Student: The target is an HTH araC/xylS-type domain-containing protein from Collinsella: MLADLCAALITHLIRSNEPDIASQESVKKDSELVGRIHEYVAQHYREGRLSALADELGYDTSYLSAYIKRETAHTFKQLVNEERMRHAIRMLRNSQEPIYKIAQNVGISNLTQFYRRFHEYAGMTPQEYRTSPLR

The starting design is a 70-residue minibinder: MSEEQEIGYEILDPLLDEIFRDGSLSESSREIAKILAELADDDDPNFSKNIHIVANPESVEALYKLPDDD

Modelled complex:
């Protein structure tokens, strides 16, 4: 009885607390733009350029750069690098590809730069990661 | 990618693993990594030659030795 009343009350409160239309439209517009930025990074992490994204979206590149930093706390390059490292980790776990081929696959042609960026991201080398019992 | 470039990367990979595995960012380790990055630039027309120089144990030993005089 009491638990059922609490659940019904919570459901009612959630419905009653929808933001007003103007706030909803502003939040929705920003959500959609951030979503499109992440979608572009997910699709184009190998070769993506901020200027190309800005052109696609119809924004000034400097504006979009500041927007990304403000909304995600990351630069465009940082978002791209994180996506590259996530893909590299999957390849390290799911294949026996040589490290240099993994680097090329994720869009980093310089193997030394790949080692540096991966070490910064994961705290270890790609070879250490591959042989580590990490989950 | 040429066969020589693949061999160069296979030689370079264990050297990079050893350098970065220590997790040390000492000035010496950074300088060696910088030299390796410059020598392993695959846009460099001397890429294969540079990799063989870096992979030579005597060349690696020379990179770790500093002159005593300034």

How does it sit on the target?

Tutor: Its first helix lies across a largely helical patch. The binder's Tyr9, Leu16 and Phe20 cover a surface that includes the target's Tyr100, Leu111 and Tyr115, while its Asp13, Asp17 and Arg21 add polar contacts. All structures and binding outcomes here are computed predictions, not measurements.

Student: Let's call the best design so far the template. Its Phe20 rests against the target's Tyr115, Arg116 and His119. Is binding preserved, improved, or reduced following p.Phe20Glu?

Tutor: Reduced, in the prediction, with no reliable bound arrangement. A carboxylate is probably a poor substitute for a ring among these side chains.

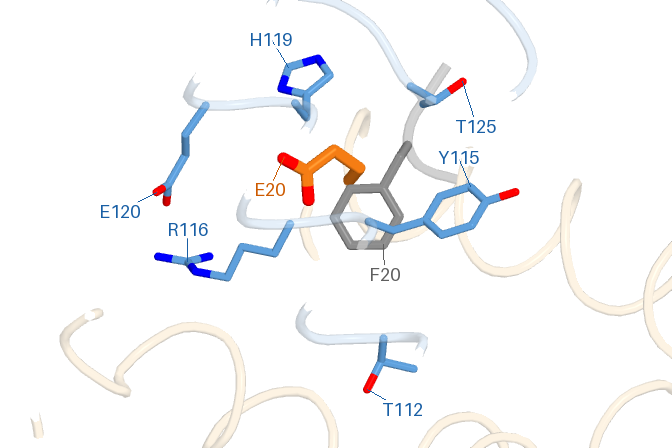
Here p.Phe20Glu appears with the old side chain gray, the new one orange, and target residues including Tyr115, Arg116 and His119 blue. Dashes in these pictures mark polar contacts in a single prediction; the description keeps to bonds found in a majority of the models.

Student: What does p.Phe20Asp, replacing the same ring, do to the strength of the complex?

Tutor: It is predicted to weaken it, leaving the binder's placement uncertain. Aspartate could in principle pair with the target's Arg116, but it offers little packing surface.

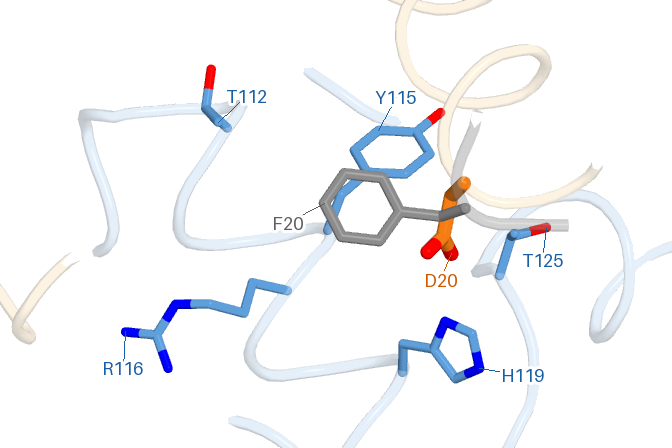
The p.Phe20Asp site with target Tyr115, Arg116 and His119.

Student: Binder Tyr9 contacts the target's Tyr100 and Leu111 and hydrogen-bonds to its Ser109 backbone. Does p.Tyr9Arg outperform the template?

Tutor: No, it is expected to underperform. No clear binding mode emerges, perhaps because a flexible, charged chain suits those hydrophobic neighbors less than a ring does.

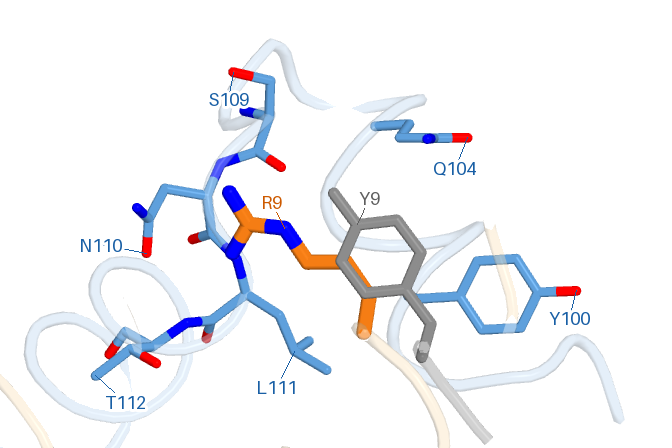
The p.Tyr9Arg variant overlaid on the template's pose, with target Tyr100, Ser109 and Leu111.

Student: Binder Asp17 touches the target's Tyr115 and Gln127 and hydrogen-bonds to its Thr125. Suppose p.Asp17Ile is introduced. What happens?

Tutor: Binding probably weakens, by the prediction, and the new contacts are uncertain. Isoleucine's side chain cannot accept that hydrogen bond, which may be the cost.

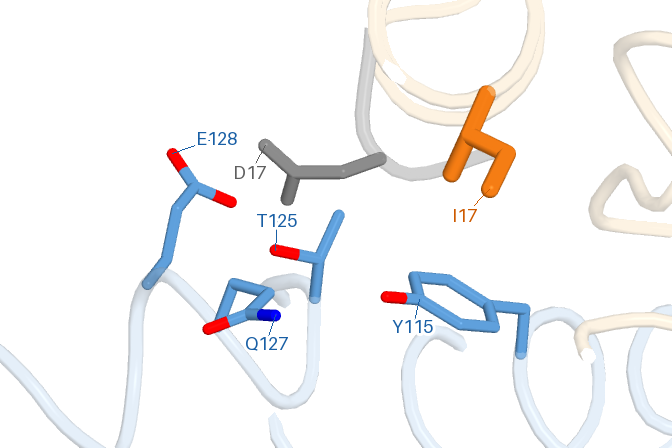
The p.Asp17Ile variant overlaid on the template's pose, with target Tyr115, Thr125 and Gln127.

Student: Binder Arg21 forms a salt bridge with target Glu128. Does p.Arg21Leu reduce affinity?

Tutor: Yes, predicted affinity decreases, and the binder has no convincing placement. Leucine presumably lacks the charge and reach to engage the glutamate.

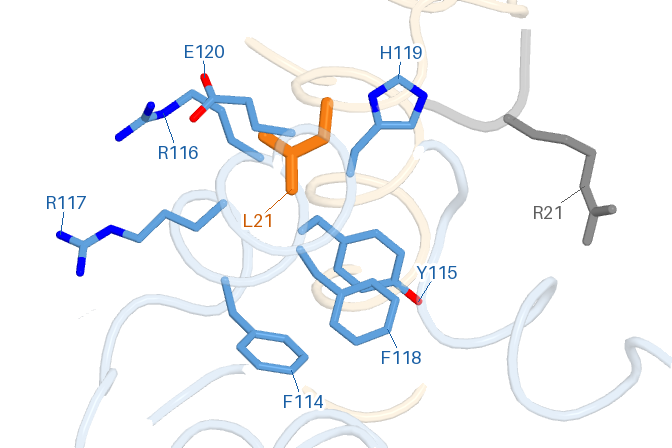
The p.Arg21Leu variant overlaid on the template's pose, with target Tyr115, Arg116 and His119.

Student: Binder Asp13 sits against the target's Ile99 and hydrogen-bonds to its Tyr115 and Gln127. Is binding preserved, improved, or reduced after p.Asp13Phe?

Tutor: Computed binding is reduced, with no trustworthy pose. The ring gives up side-chain hydrogen bonding and may also crowd the site.

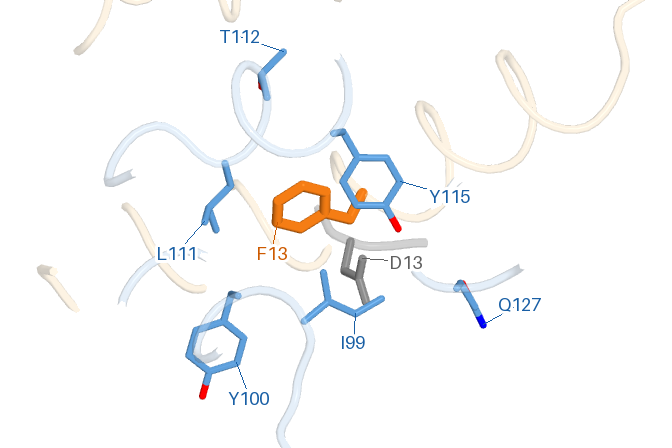
The p.Asp13Phe site with target Ile99, Tyr115 and Gln127.

Student: Binder Leu12 only grazes the target's Leu111 and Thr112. What does p.Leu12Phe do to the complex?

Tutor: It weakens the modelled complex and leaves its geometry unresolved. Such light contacts don't explain that, though the larger ring may not fit.

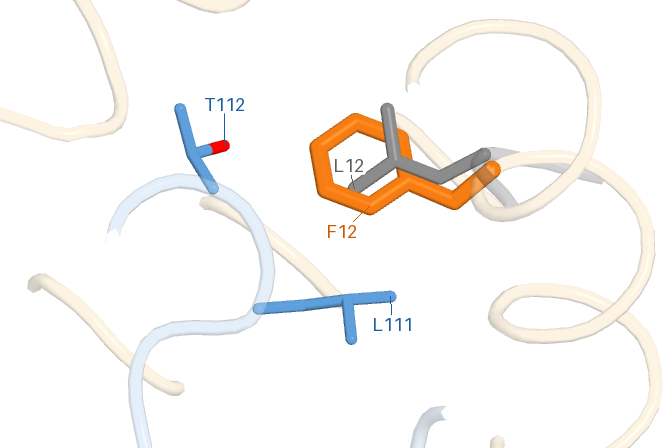
The p.Leu12Phe site with target Leu111 and Thr112.

Student: Back at binder Phe20, against the target's Tyr115, Arg116 and His119, does p.Phe20Lys outperform the template?

Tutor: No, it underperforms in the prediction, without a dependable pose. Either charge fares worse here, which points to the missing ring more than to repulsion from Arg116.

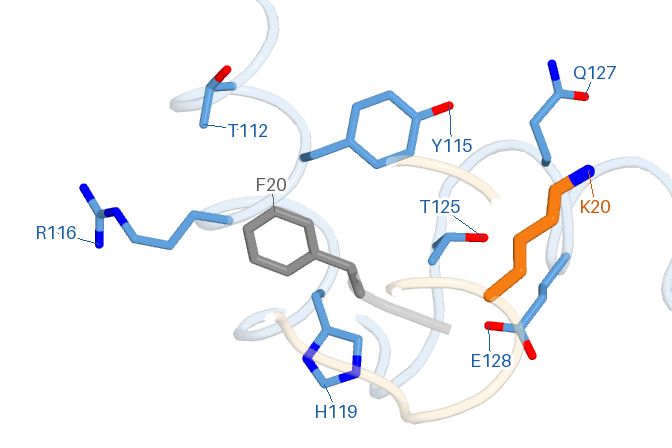
The p.Phe20Lys variant overlaid on the template's pose, with target Tyr115, Arg116 and His119.

Student: Suppose p.Asp17Ser replaces the aspartate that bonds to target Thr125. What happens to binding?

Tutor: It is expected to weaken, and no clear interface emerges. Polarity alone seems insufficient, so aspartate's reach or charge may matter.

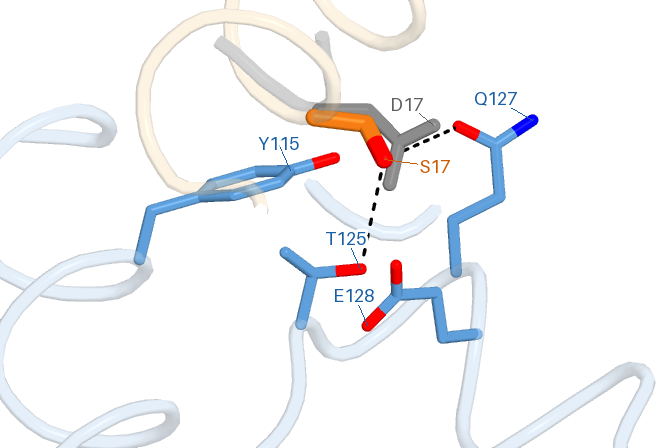
The p.Asp17Ser site with target Tyr115, Thr125 and Gln127.

Student: Does p.Phe20Ser, putting a small neutral group where the ring meets target Tyr115 and His119, reduce affinity?

Tutor: Yes, computed affinity falls, and the placement is again doubtful. With no charge introduced, lost packing is the likeliest common cause at this position.

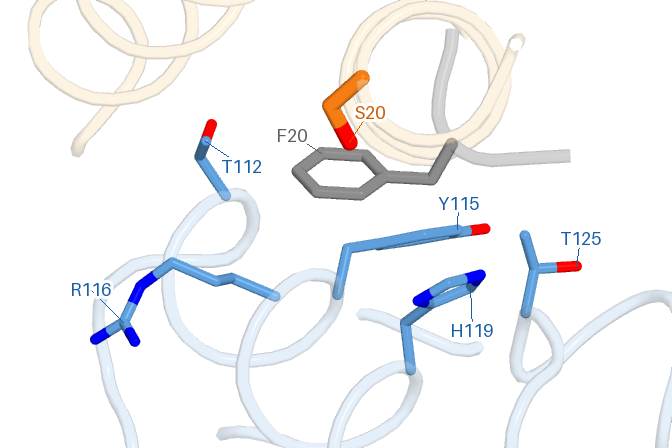
The p.Phe20Ser variant overlaid on the template's pose, with target Tyr115, Arg116 and His119.

Student: And p.Arg21Val, at the binder's salt bridge to target Glu128? Is binding preserved, improved, or reduced?

Tutor: Predicted binding is reduced, with no contacts that can be trusted. Like leucine, valine is probably too short and nonpolar for this spot.

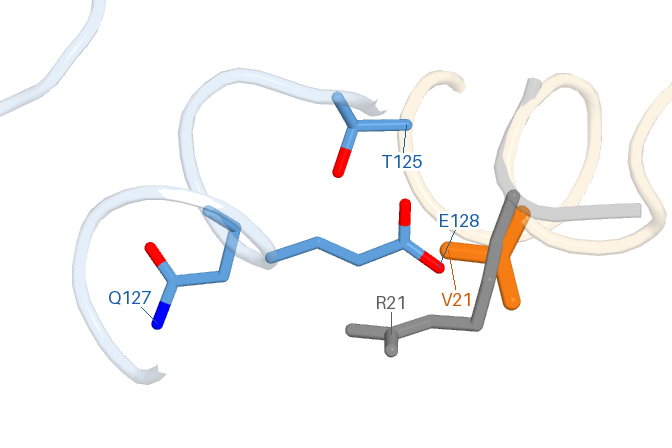
The p.Arg21Val site with target Thr125, Gln127 and Glu128.

Student: Binder Glu10 just brushes target Tyr100. What does p.Glu10Arg do to the strength of the complex?

Tutor: It strengthens it greatly in the prediction, and this design becomes the template. Arg10 itself only skims the target's Pro98 and Tyr100, but the binder shifts. Binder Glu6 gains a salt bridge to target Lys101, while binder Asn50 and the Leu66 backbone hydrogen-bond to target Thr112 and Arg116, respectively. The binder loses Tyr9's bond to target Ser109 and Arg21's salt bridge. Reversing a charge on this acidic helix may favor a better overall seating.

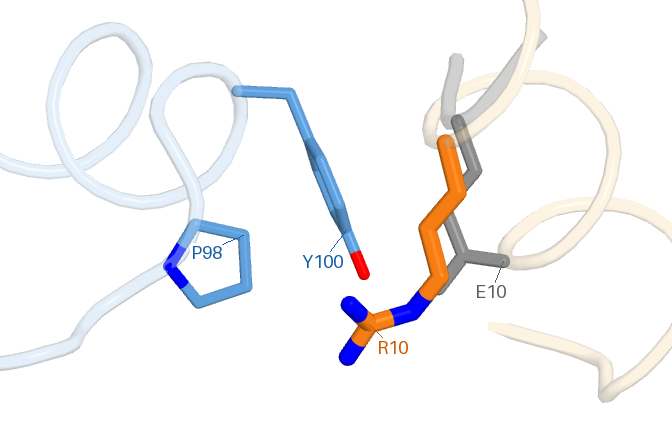
The p.Glu10Arg site with target Pro98 and Tyr100.

Student: Ser59, in a binder loop, has no lasting contact with the target. Does p.Ser59Asp outperform the new template?

Tutor: No, they are predicted to perform alike, so the template stays. Asp59 makes no steady contact either. The binder's Glu6 salt bridge disappears, suggesting that it is dispensable.

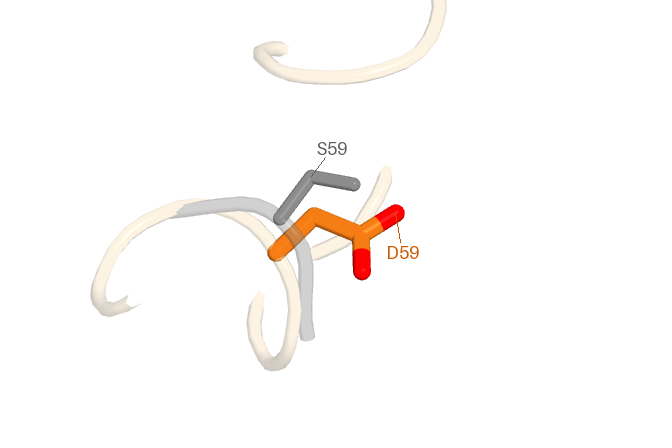
The p.Ser59Asp site, with no target residue close enough to draw.

Student: Binder Asp17 still meets the target's Tyr115, Thr125 and Gln127. Suppose p.Asp17Leu is introduced. What happens?

Tutor: Predicted binding weakens sharply, and no credible pose remains. Together with isoleucine and serine, this suggests that the carboxylate is what suits Thr125.

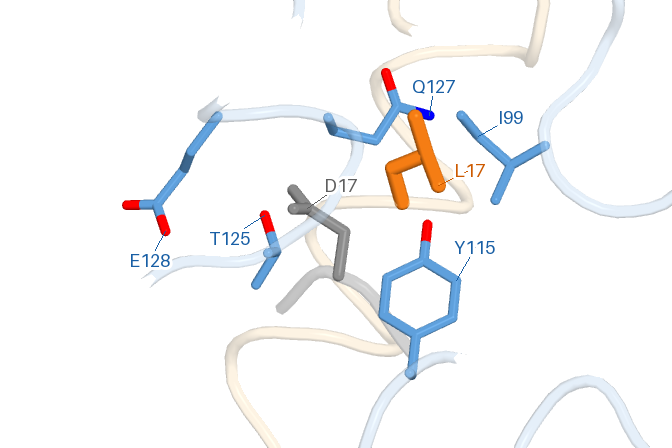
The p.Asp17Leu variant overlaid on the template's pose, with target Tyr115, Thr125 and Gln127.

Student: Pro57 is another binder loop residue without a persistent target contact. Does p.Pro57Ala reduce affinity?

Tutor: No, predicted affinity increases, and the mutation joins the template. Ala57 doesn't engage the target, but the binder's fourth helix does: its Leu63 backbone hydrogen-bonds to target Arg116, and its Tyr64 bonds to target His119 and leans on Glu120. Binder Asp17 stops packing against target Tyr115. Removing proline's backbone constraint may let that helix settle closer.

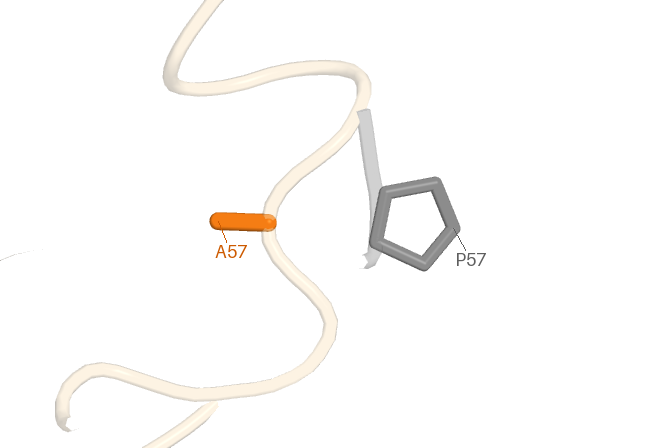
The p.Pro57Ala site, with no target residue within drawing range.

Student: Binder Asp13 now hydrogen-bonds to target Tyr115 through both backbone and side chain. Is binding preserved, improved, or reduced following p.Asp13Ile?

Tutor: Greatly reduced, as modelled. Ile13 nestles against the target's Ile99, Tyr100 and Leu111, and binder Asp17 regains its Tyr115 contact, but the hydrogen bonds from position 13 vanish. Added hydrophobic contact apparently cannot replace them.

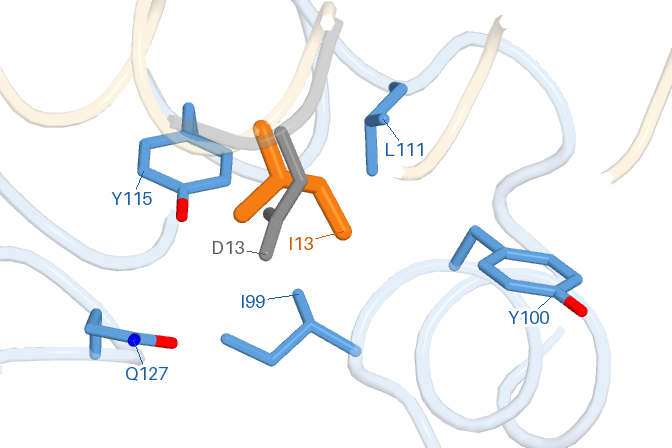
The p.Asp13Ile site with target Ile99, Tyr100, Leu111 and Tyr115.

Student: The binder's C-terminal Asp70 forms salt bridges with target Arg84 and Arg117, and its backbone bonds to target Lys77. What does p.Asp70Trp do to the complex?

Tutor: It is predicted to strengthen it, and the mutation is kept. Trp70 lies against the target's Asn110 and Thr112, its backbone bonding to Asn110. Binder Asn50 also bonds to Asn110, and the backbones of binder Tyr64 and Asp68 bond to target Arg116 and Arg117, respectively. Asp68 loses its salt bridge to Arg117, and binder Asp69 lets go of target Asn110 and Gln113. The broad indole ring may anchor the tail in a more favorable position.

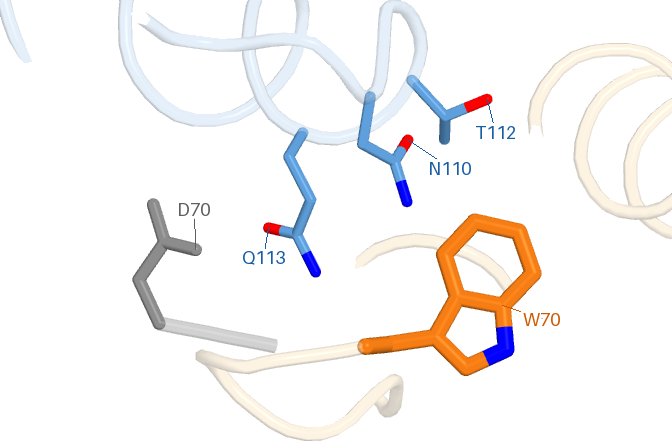
The p.Asp70Trp site, with the previous binder overlaid on the new pose beside target Asn110, Thr112 and Gln113.

Student: Which design is best overall?

Tutor: The one carrying p.Glu10Arg, p.Pro57Ala and p.Asp70Trp, which has a confidently modelled interface and is predicted to bind far better than the start: MSEEQEIGYRILDPLLDEIFRDGSLSESSREIAKILAELADDDDPNFSKNIHIVANAESVEALYKLPDDW

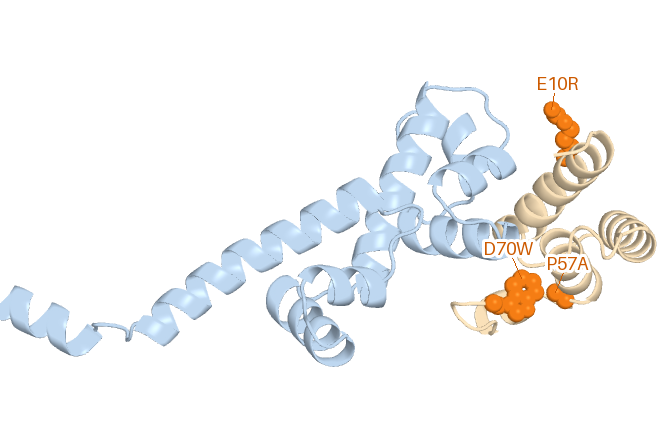
The final complex, with the target pale blue, the binder pale orange and the mutated side chains as orange spheres.

Student: So what does this target want from a binder?

Tutor: The predictions favor a helix that combines packing with well-placed polar groups. Aromatic Tyr9 and Phe20 meet the target's Tyr100 and its Tyr115, Arg116 and His119 patch, with Leu12 and the untested Leu16 against target Leu111. Aspartates at binder positions 13 and 17 hydrogen-bond to target Tyr115 and Thr125. Arginine is preferred to leucine or valine at 21, although its salt bridge does not persist.

They also favor arginine at binder position 10, alanine at 57 and tryptophan at 70, each accompanied by new hydrogen bonding from the binder's backbone to target Arg116. They disfavor small or charged replacements for Phe20, arginine at 9, phenylalanine at 12, serine at 17, and hydrophobic side chains at 13, 17 or 21.